# Mutating a helical minibinder against a Streptomyces DUF4873 protein

The site on this target, a DUF4873 domain-containing protein from Streptomyces, posed a problem of mixed chemistry. Its β-strands displayed hydrophobic side chains among charged and polar ones, so the 64-residue helical binder had to cover nonpolar surface without stranding polar groups away from water. All structures and binding outcomes here were computed, and none was measured.

Target sequence: MGRYDGPAWVITDGRLYEVIAQLVSFTECKVLVTDPFDGQPMYGTEPRWIGSIDAKTAADAWSMSQADELVIRTHEGGEGRFTVTRGGDLASSELMIAGYGSPPFHDDTEPGPT

Starting binder: SISLFDLLDFIKKNIDNTKEGYEKGFKKVFDFAFKNDDDVDSPEAQNEVADFIDKAELVIKRDQ

Here is the predicted structure of the unmutated complex.
């Protein structure tokens, strides 16, 4: 499981919003095919990620929640598309998000030589 | 401390089957995973999180 906590940008149709993002990534493991002879499964993996983003203002959060296409860019340079699962009610600057495809970050919660 | 499986079981039994219920559940699962990354390392735990997120997205978008 990976984790990102830091500044990021949300990119919509020509608009750019500065946010603080807290993201987690994990791997869904599922059986793709089972050998009909001995029942041995072949496993596949799929990356998943979810998060919380905090906009500068509740108005910014509302604007992002209304957009059709949302991309987040982390300071690592990764980009990922996402949908808003909670927020944009003008009472809070926080949005909960669910990502598509590969996470826009690498796990750097543990220090390593590489 | 509780495991992710214990948390998910608690959430499924105690949240309402509504958009608001799953919004709260989604946040609880995120907060747990973000704070307790070691407790979400097993393939079984990660698959359970994925299943919950899929369900939550379905319910939240259904009730918009």
């Amino acid at each position: 499981m990976g984790r990102y906590d830091g500044p990021a940008w949300v990119i919509t149709d020509g608009r750019l919003y500065e946010v603080i993002a807290q993201l987690v990534s994990f791997t869904e493991c599922k059986v793709l095919v089972t050998d009909p002879f001995d029942g041995q499964p072949m496993y596949g993996t799929e990356p998943r990620w979810i998060g919380s983003i905090d906009a500068k203002t509740a108005a910014d959060a509302w604007s992002m929640s209304q957009a059709d296409e949302l991309v987040i860019r982390t300071h690592e340079g990764g980009e990922g598309r996402f949908t808003v699962t909670r927020g944009g009610d003008l009472a809070s600057s926080e949005l909960m998000i669910a990502g598509y495809g590969s996470p826009p970050f690498h796990d750097d919660t543990e220090p390593g030589p590489t | 401390s509780i495991s992710l499986f214990d948390l998910l079981d608690f959430i499924k039994k105690n949240i309402d089957n509504t958009k608001e219920g799953y919004e709260k559940g989604f946040k609880k699962v995120f907060d747990f995973a973000f704070k307790n990354d070691d407790d979400v390392d097993s393939p079984e735990a990660q698959n359970e999180v994925a299943d919950f997120i899929d369900k939550a997205e379905l319910v939240i978008k259904r009730d918009q």

Each step mutated the reference, meaning the best binder up to that point.

## Step 1: A50Q

Compared with the starting reference, the binder carrying A50Q showed a large loss of predicted affinity. A50, on helix 4, had rested against target E28. Glutamine instead met target C29 and R48, and binder N47 lost its hydrogen bond to the C29 backbone. The longer side chain probably disturbed a close fit.

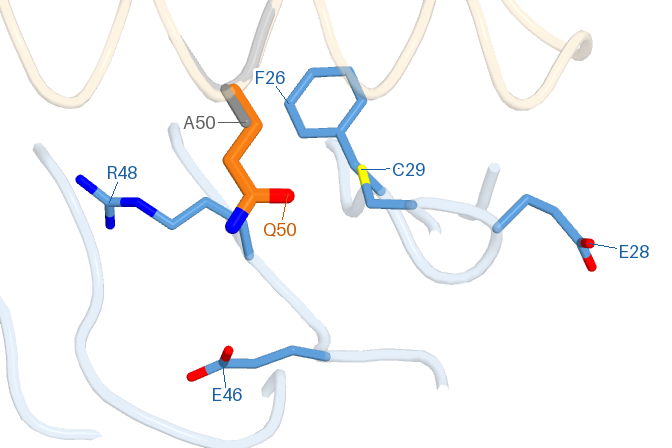
A50Q near target E28, C29 and R48, with the old side chain gray, the new one orange and target residues blue. In every panel, a dashed line is a polar contact in that particular model; only those that persist from model to model count as bonds in the text.

## Step 2: K24E

For the K24E variant, computed affinity held about steady, and the reference was kept. Neither side chain at this helix 2 position made lasting contact with the target, which likely explained why the charge reversal was tolerated.

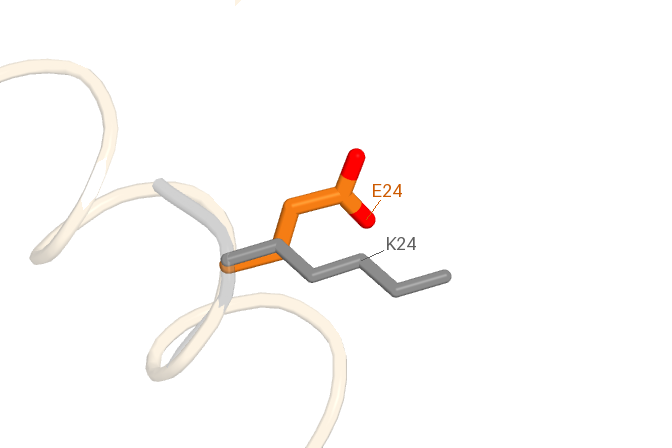
K24E, with no target residue near enough to be drawn.

## Step 3: D37P

D37P yielded a binder predicted to be tighter, which became the reference. Aspartate on helix 3 had touched target M1, while proline lay against both M1 and R3. Its nonpolar ring may have fitted these side chains better, or its restricted backbone may have steadied the local fold.

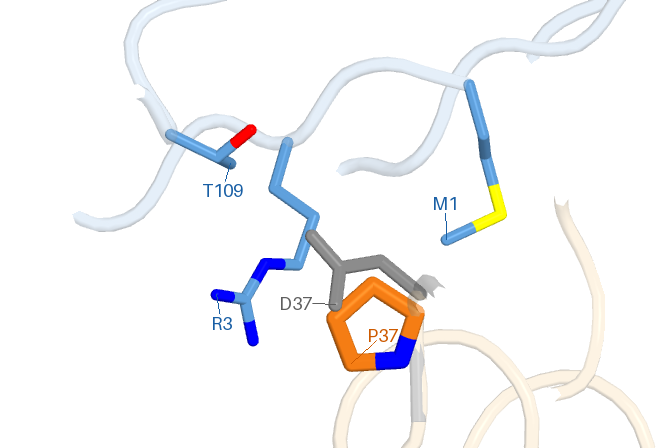
D37P beside target M1, R3 and T109.

## Step 4: F26V/P37A/D41R

Modeling suggested that, upon F26V/P37A/D41R, the binder lost much of its affinity. Binder F26, on helix 2, had nestled among target I50, T85, M96, I97 and A98, and the shorter valine held none of them. A37 kept proline's partners, while R41 gave up aspartate's hydrogen bond to the target M1 backbone and only grazed T109. Uncovering the largely hydrophobic patch was a likely cost, although the mutations were not separated.

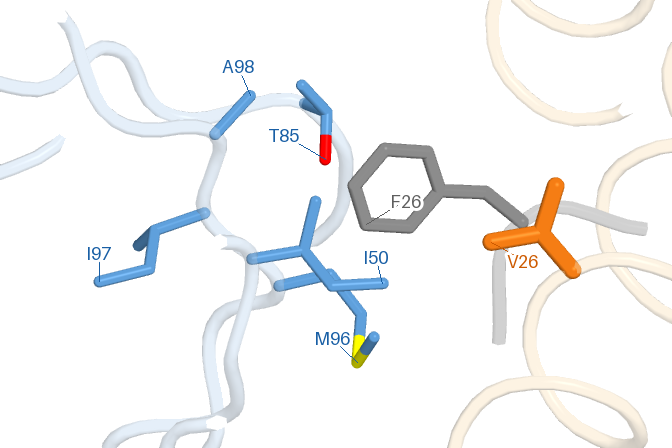
F26V facing target I50, T85, M96, I97 and A98.

## Step 5: F34T

Carrying F34T, the modeled complex appeared far less stable than the reference. Threonine preserved the backbone hydrogen bond from helix 2 to target R3 but lost the ring's packing against R3, D5, Q22 and V24. New contacts from binder V40 and I53 to target F26 did not compensate, suggesting that broad side-chain coverage mattered here.

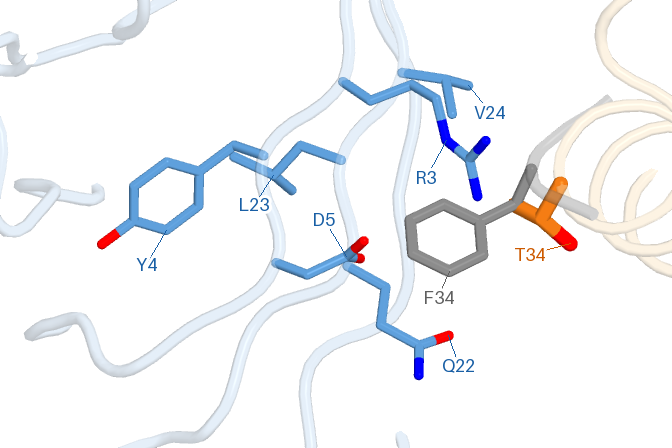
F34T with target R3, D5, Q22 and V24.

## Step 6: E23Y

Relative to the reference, the E23Y binder showed a steep drop in predicted affinity. Glutamate on helix 2 had leaned against target R86. The variant could not be placed reliably on the target, so a poor fit of the bulky ring remained only a guess.

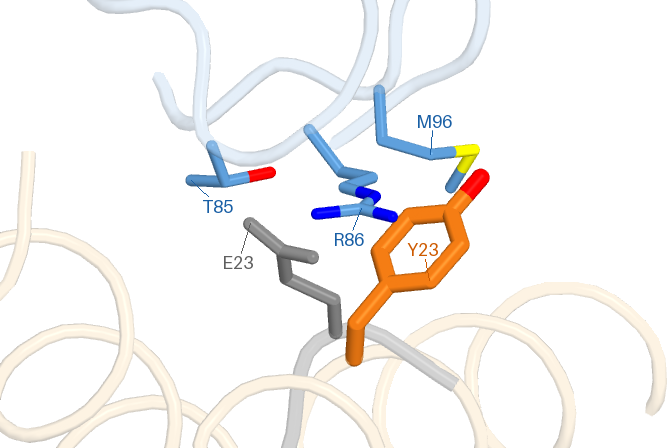
E23Y near target T85, R86 and M96.

## Step 7: F34I/Q46Y/A50E

For F34I/Q46Y/A50E, computed affinity declined sharply, and no dependable binding arrangement emerged. The mutations removed the ring covering target Q22 and V24, replaced a glutamine bonded to the target T27 backbone, and put an acid where alanine had touched target E28. Lost packing, crowding and charge repulsion were all plausible causes.

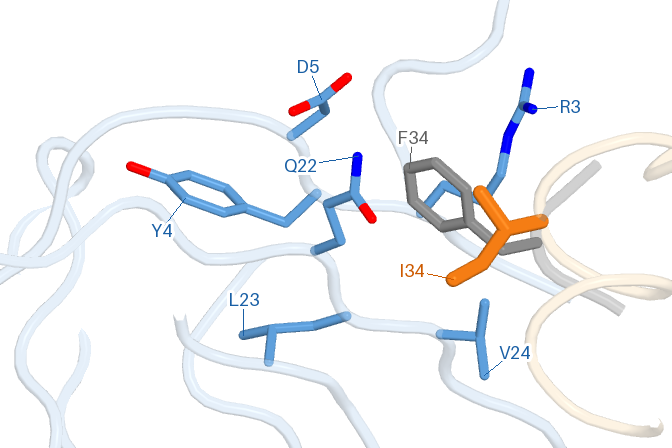
F34I laid onto the earlier design's pose, beside target R3, D5, Q22 and V24.

## Step 8: Q46L

Q46L produced a looser binder in the prediction. Leucine on helix 4 still contacted target F26 but could not reproduce glutamine's hydrogen bond to the target T27 backbone. The salt bridge from binder E57 to target R48 also disappeared. The amide seemed to supply something that nonpolar contact alone did not.

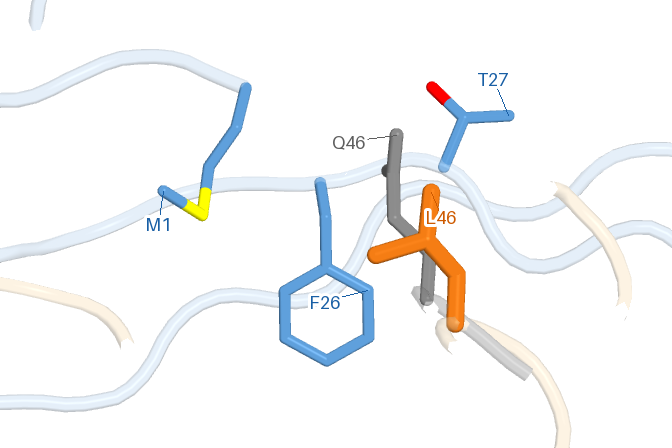
Q46L with target M1, F26 and T27.

## Step 9: K19D

Modeling indicated that the binder lost affinity upon K19D. Neither residue engaged the target steadily, and although binder F30 lost contact with target L23, the contacts offered no clear explanation. Aspartate's low helix propensity may have unsettled helix 2.

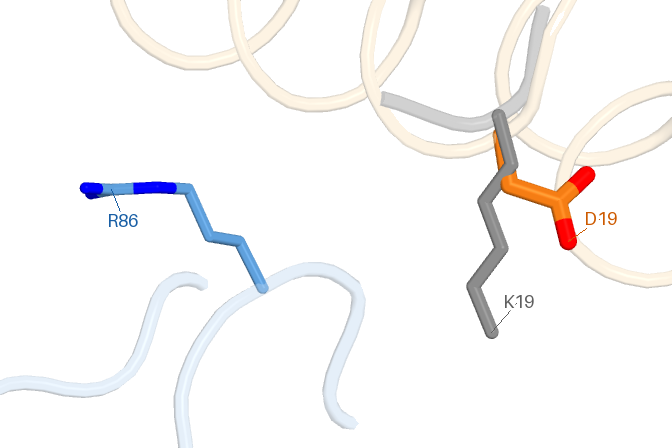
K19D and target R86.

## Step 10: V40M

With V40M, the predicted complex appeared about as stable as the reference, and the mutation was not kept. Methionine on helix 3 retained the contact with target M1 and reached target F26, while binder A50 lost its own contact with that ring. The gain and loss may have canceled.

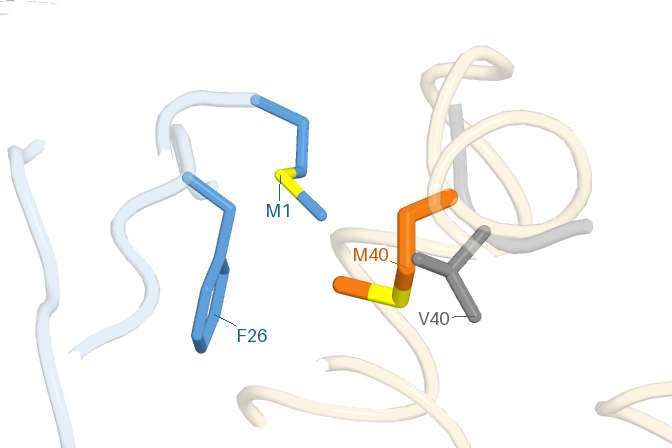
V40M beside target M1 and F26.

## Step 11: F26M/F30Q/I53Y

Against the reference, the binder carrying F26M/F30Q/I53Y showed a large loss of computed affinity. All the original residues had touched target I50, with binder F26 and F30 also covering target M96. No trustworthy pose was found. Replacing both rings while enlarging position 53 may have dismantled a shared hydrophobic cluster.

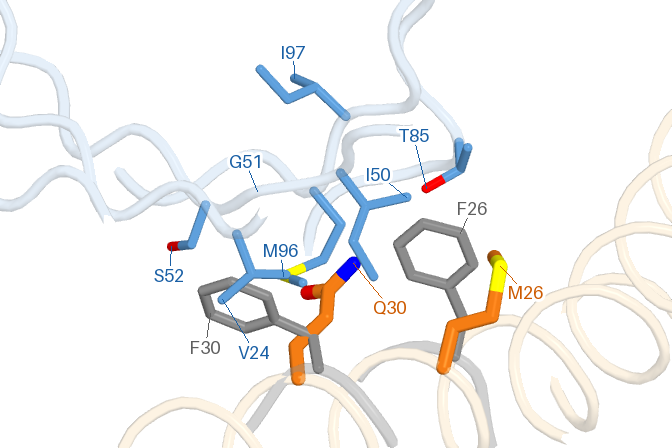
F30Q and F26M laid onto the earlier design's pose, near target V24, I50, T85 and M96.

## Step 12: F30H

For the F30H variant, predicted affinity was essentially unchanged, and phenylalanine stayed in the reference. Histidine on helix 2 still covered target Q22, I50, G51, S52 and M96. It lost L23 and V24 but formed hydrogen bonds to the Q22 and S52 backbones. The smaller, polar ring apparently made up in hydrogen bonding what it gave up in packing.

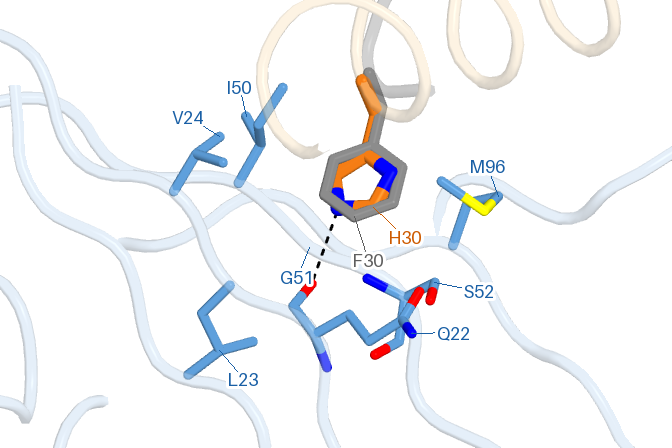
F30H among target Q22, V24, I50, S52 and M96.

## Step 13: K19M/D41E/E57K

K19M/D41E/E57K yielded a binder predicted to be far looser, with no reliable placement. Binder D41 had bonded to the target M1 backbone, and E57 had paired with target R48, which a lysine could repel. K19 had lacked a steady partner. The loss could not be assigned to any one mutation.

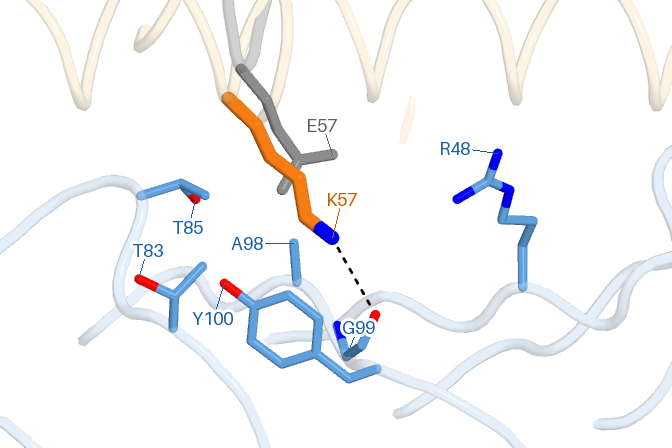
E57K near target R48, T83, T85 and A98.

## Step 14: E57V

Modeling suggested that the binder gained affinity upon E57V, and this variant became the reference. Glutamate on helix 4 had formed a salt bridge with target R48 and rested on A98, whereas valine only brushed T85 and A98. Binder K61, a turn away, now lay against target T83 and hydrogen-bonded to it and to the V84 backbone. The benefit may thus have been indirect, with these interactions outweighing the ion pair.

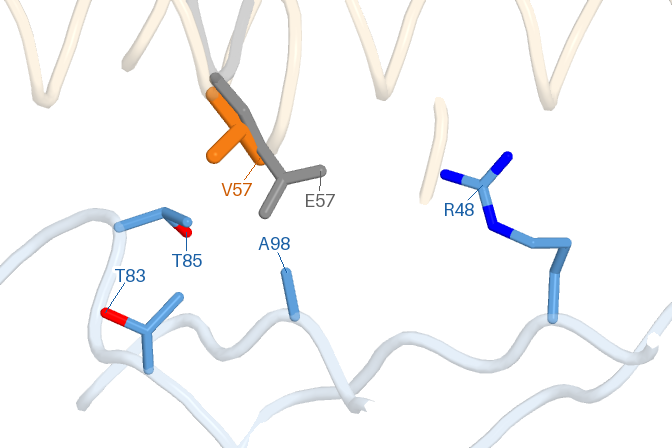
E57V with target R48, T83, T85 and A98.

## Step 15: E23K

Carrying E23K, the modeled complex appeared roughly as stable as the reference, which was retained. Lysine lay against target R86 as glutamate had, and binder K27 also gained contact with that arginine. Charge pairing therefore seemed unimportant at position 23, where flexible side chains of either sign were accepted.

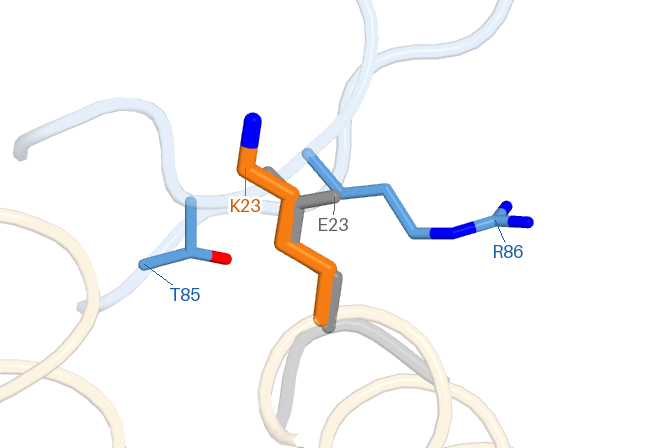
E23K beside target T85 and R86.

## Step 16: F26Y

In comparison to the reference, the F26Y binder showed lower predicted affinity. Tyrosine kept contact with target I50, T85 and M96 and hydrogen-bonded to the I97 backbone, but packing against I97 and A98 was lost. The new bond probably did not repay the cost of desolvating and accommodating a hydroxyl in this patch.

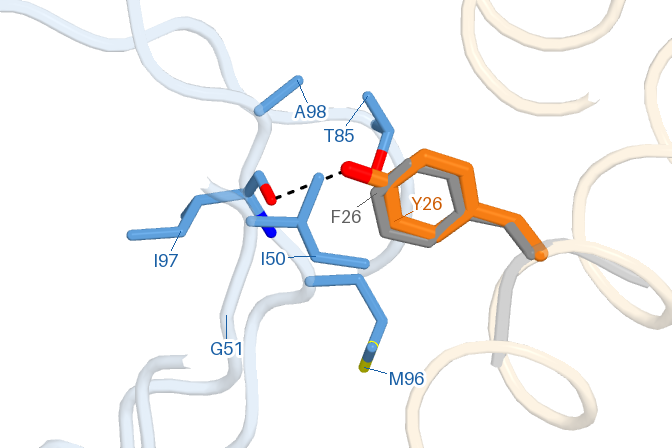
F26Y facing target I50, T85, M96, I97 and A98.

## Step 17: E23Q/K24E/I53V

For E23Q/K24E/I53V, computed affinity improved, and all three mutations were kept. Q23 stayed against target R86 and added a hydrogen bond to the T85 backbone, as its amide can donate where a carboxylate cannot. V53 preserved the contact with target I50, E24 had no steady partner, and binder K27 gained contact with target R86. The new bond was a plausible contributor, but neither E23Q nor I53V was tested alone.

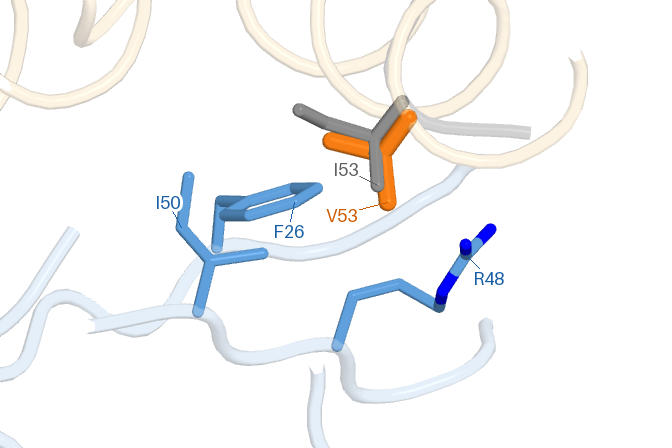
I53V near target F26, R48 and I50.

## The final design: E23Q/K24E/D37P/I53V/E57V

The binder from step 17 was the best overall. It was predicted to bind far better than the starting design, through a confidently modeled interface.

Final binder: SISLFDLLDFIKKNIDNTKEGYQEGFKKVFDFAFKNPDDVDSPEAQNEVADFVDKAVLVIKRDQ

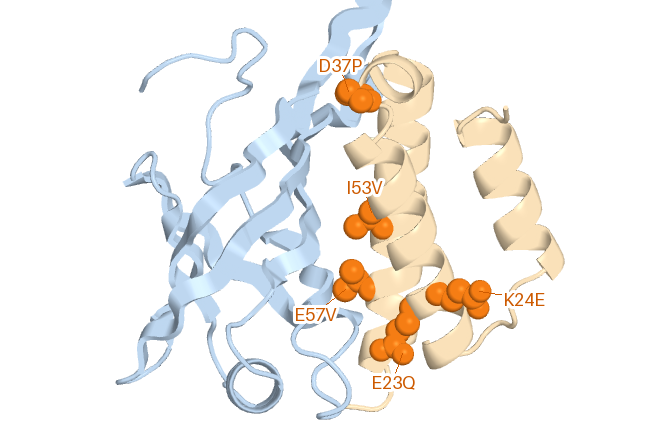
The final complex, with the target pale blue, the binder pale orange and side chains that differ from the start as orange spheres.

## What the target wanted from a binder

The predictions favored a row of aromatic side chains on binder helix 2. Phenylalanine suited position 26, against target I50, M96, I97 and A98, and position 34, across target R3, D5, Q22 and V24. Position 30 accepted either phenylalanine or a hydrogen-bonding histidine.

Around these rings, the favored designs reached the target backbone through binder Q23, D41, Q46, N47 and K61, with the most direct evidence for Q46. They carried proline at 37, a small alanine at 50, and valine in preference to a salt-bridging glutamate at 57. Position 53 remained aliphatic, while 24 and 40 tolerated the substitutions tried.

The predictions argued against a hydroxyl on binder ring 26, a small residue at 34, leucine at 46, a long side chain at 50, tyrosine at 23 and aspartate at 19. Overall, they favored preserving the aromatic packing and placing hydrogen bonds around it where they did not disturb the fit.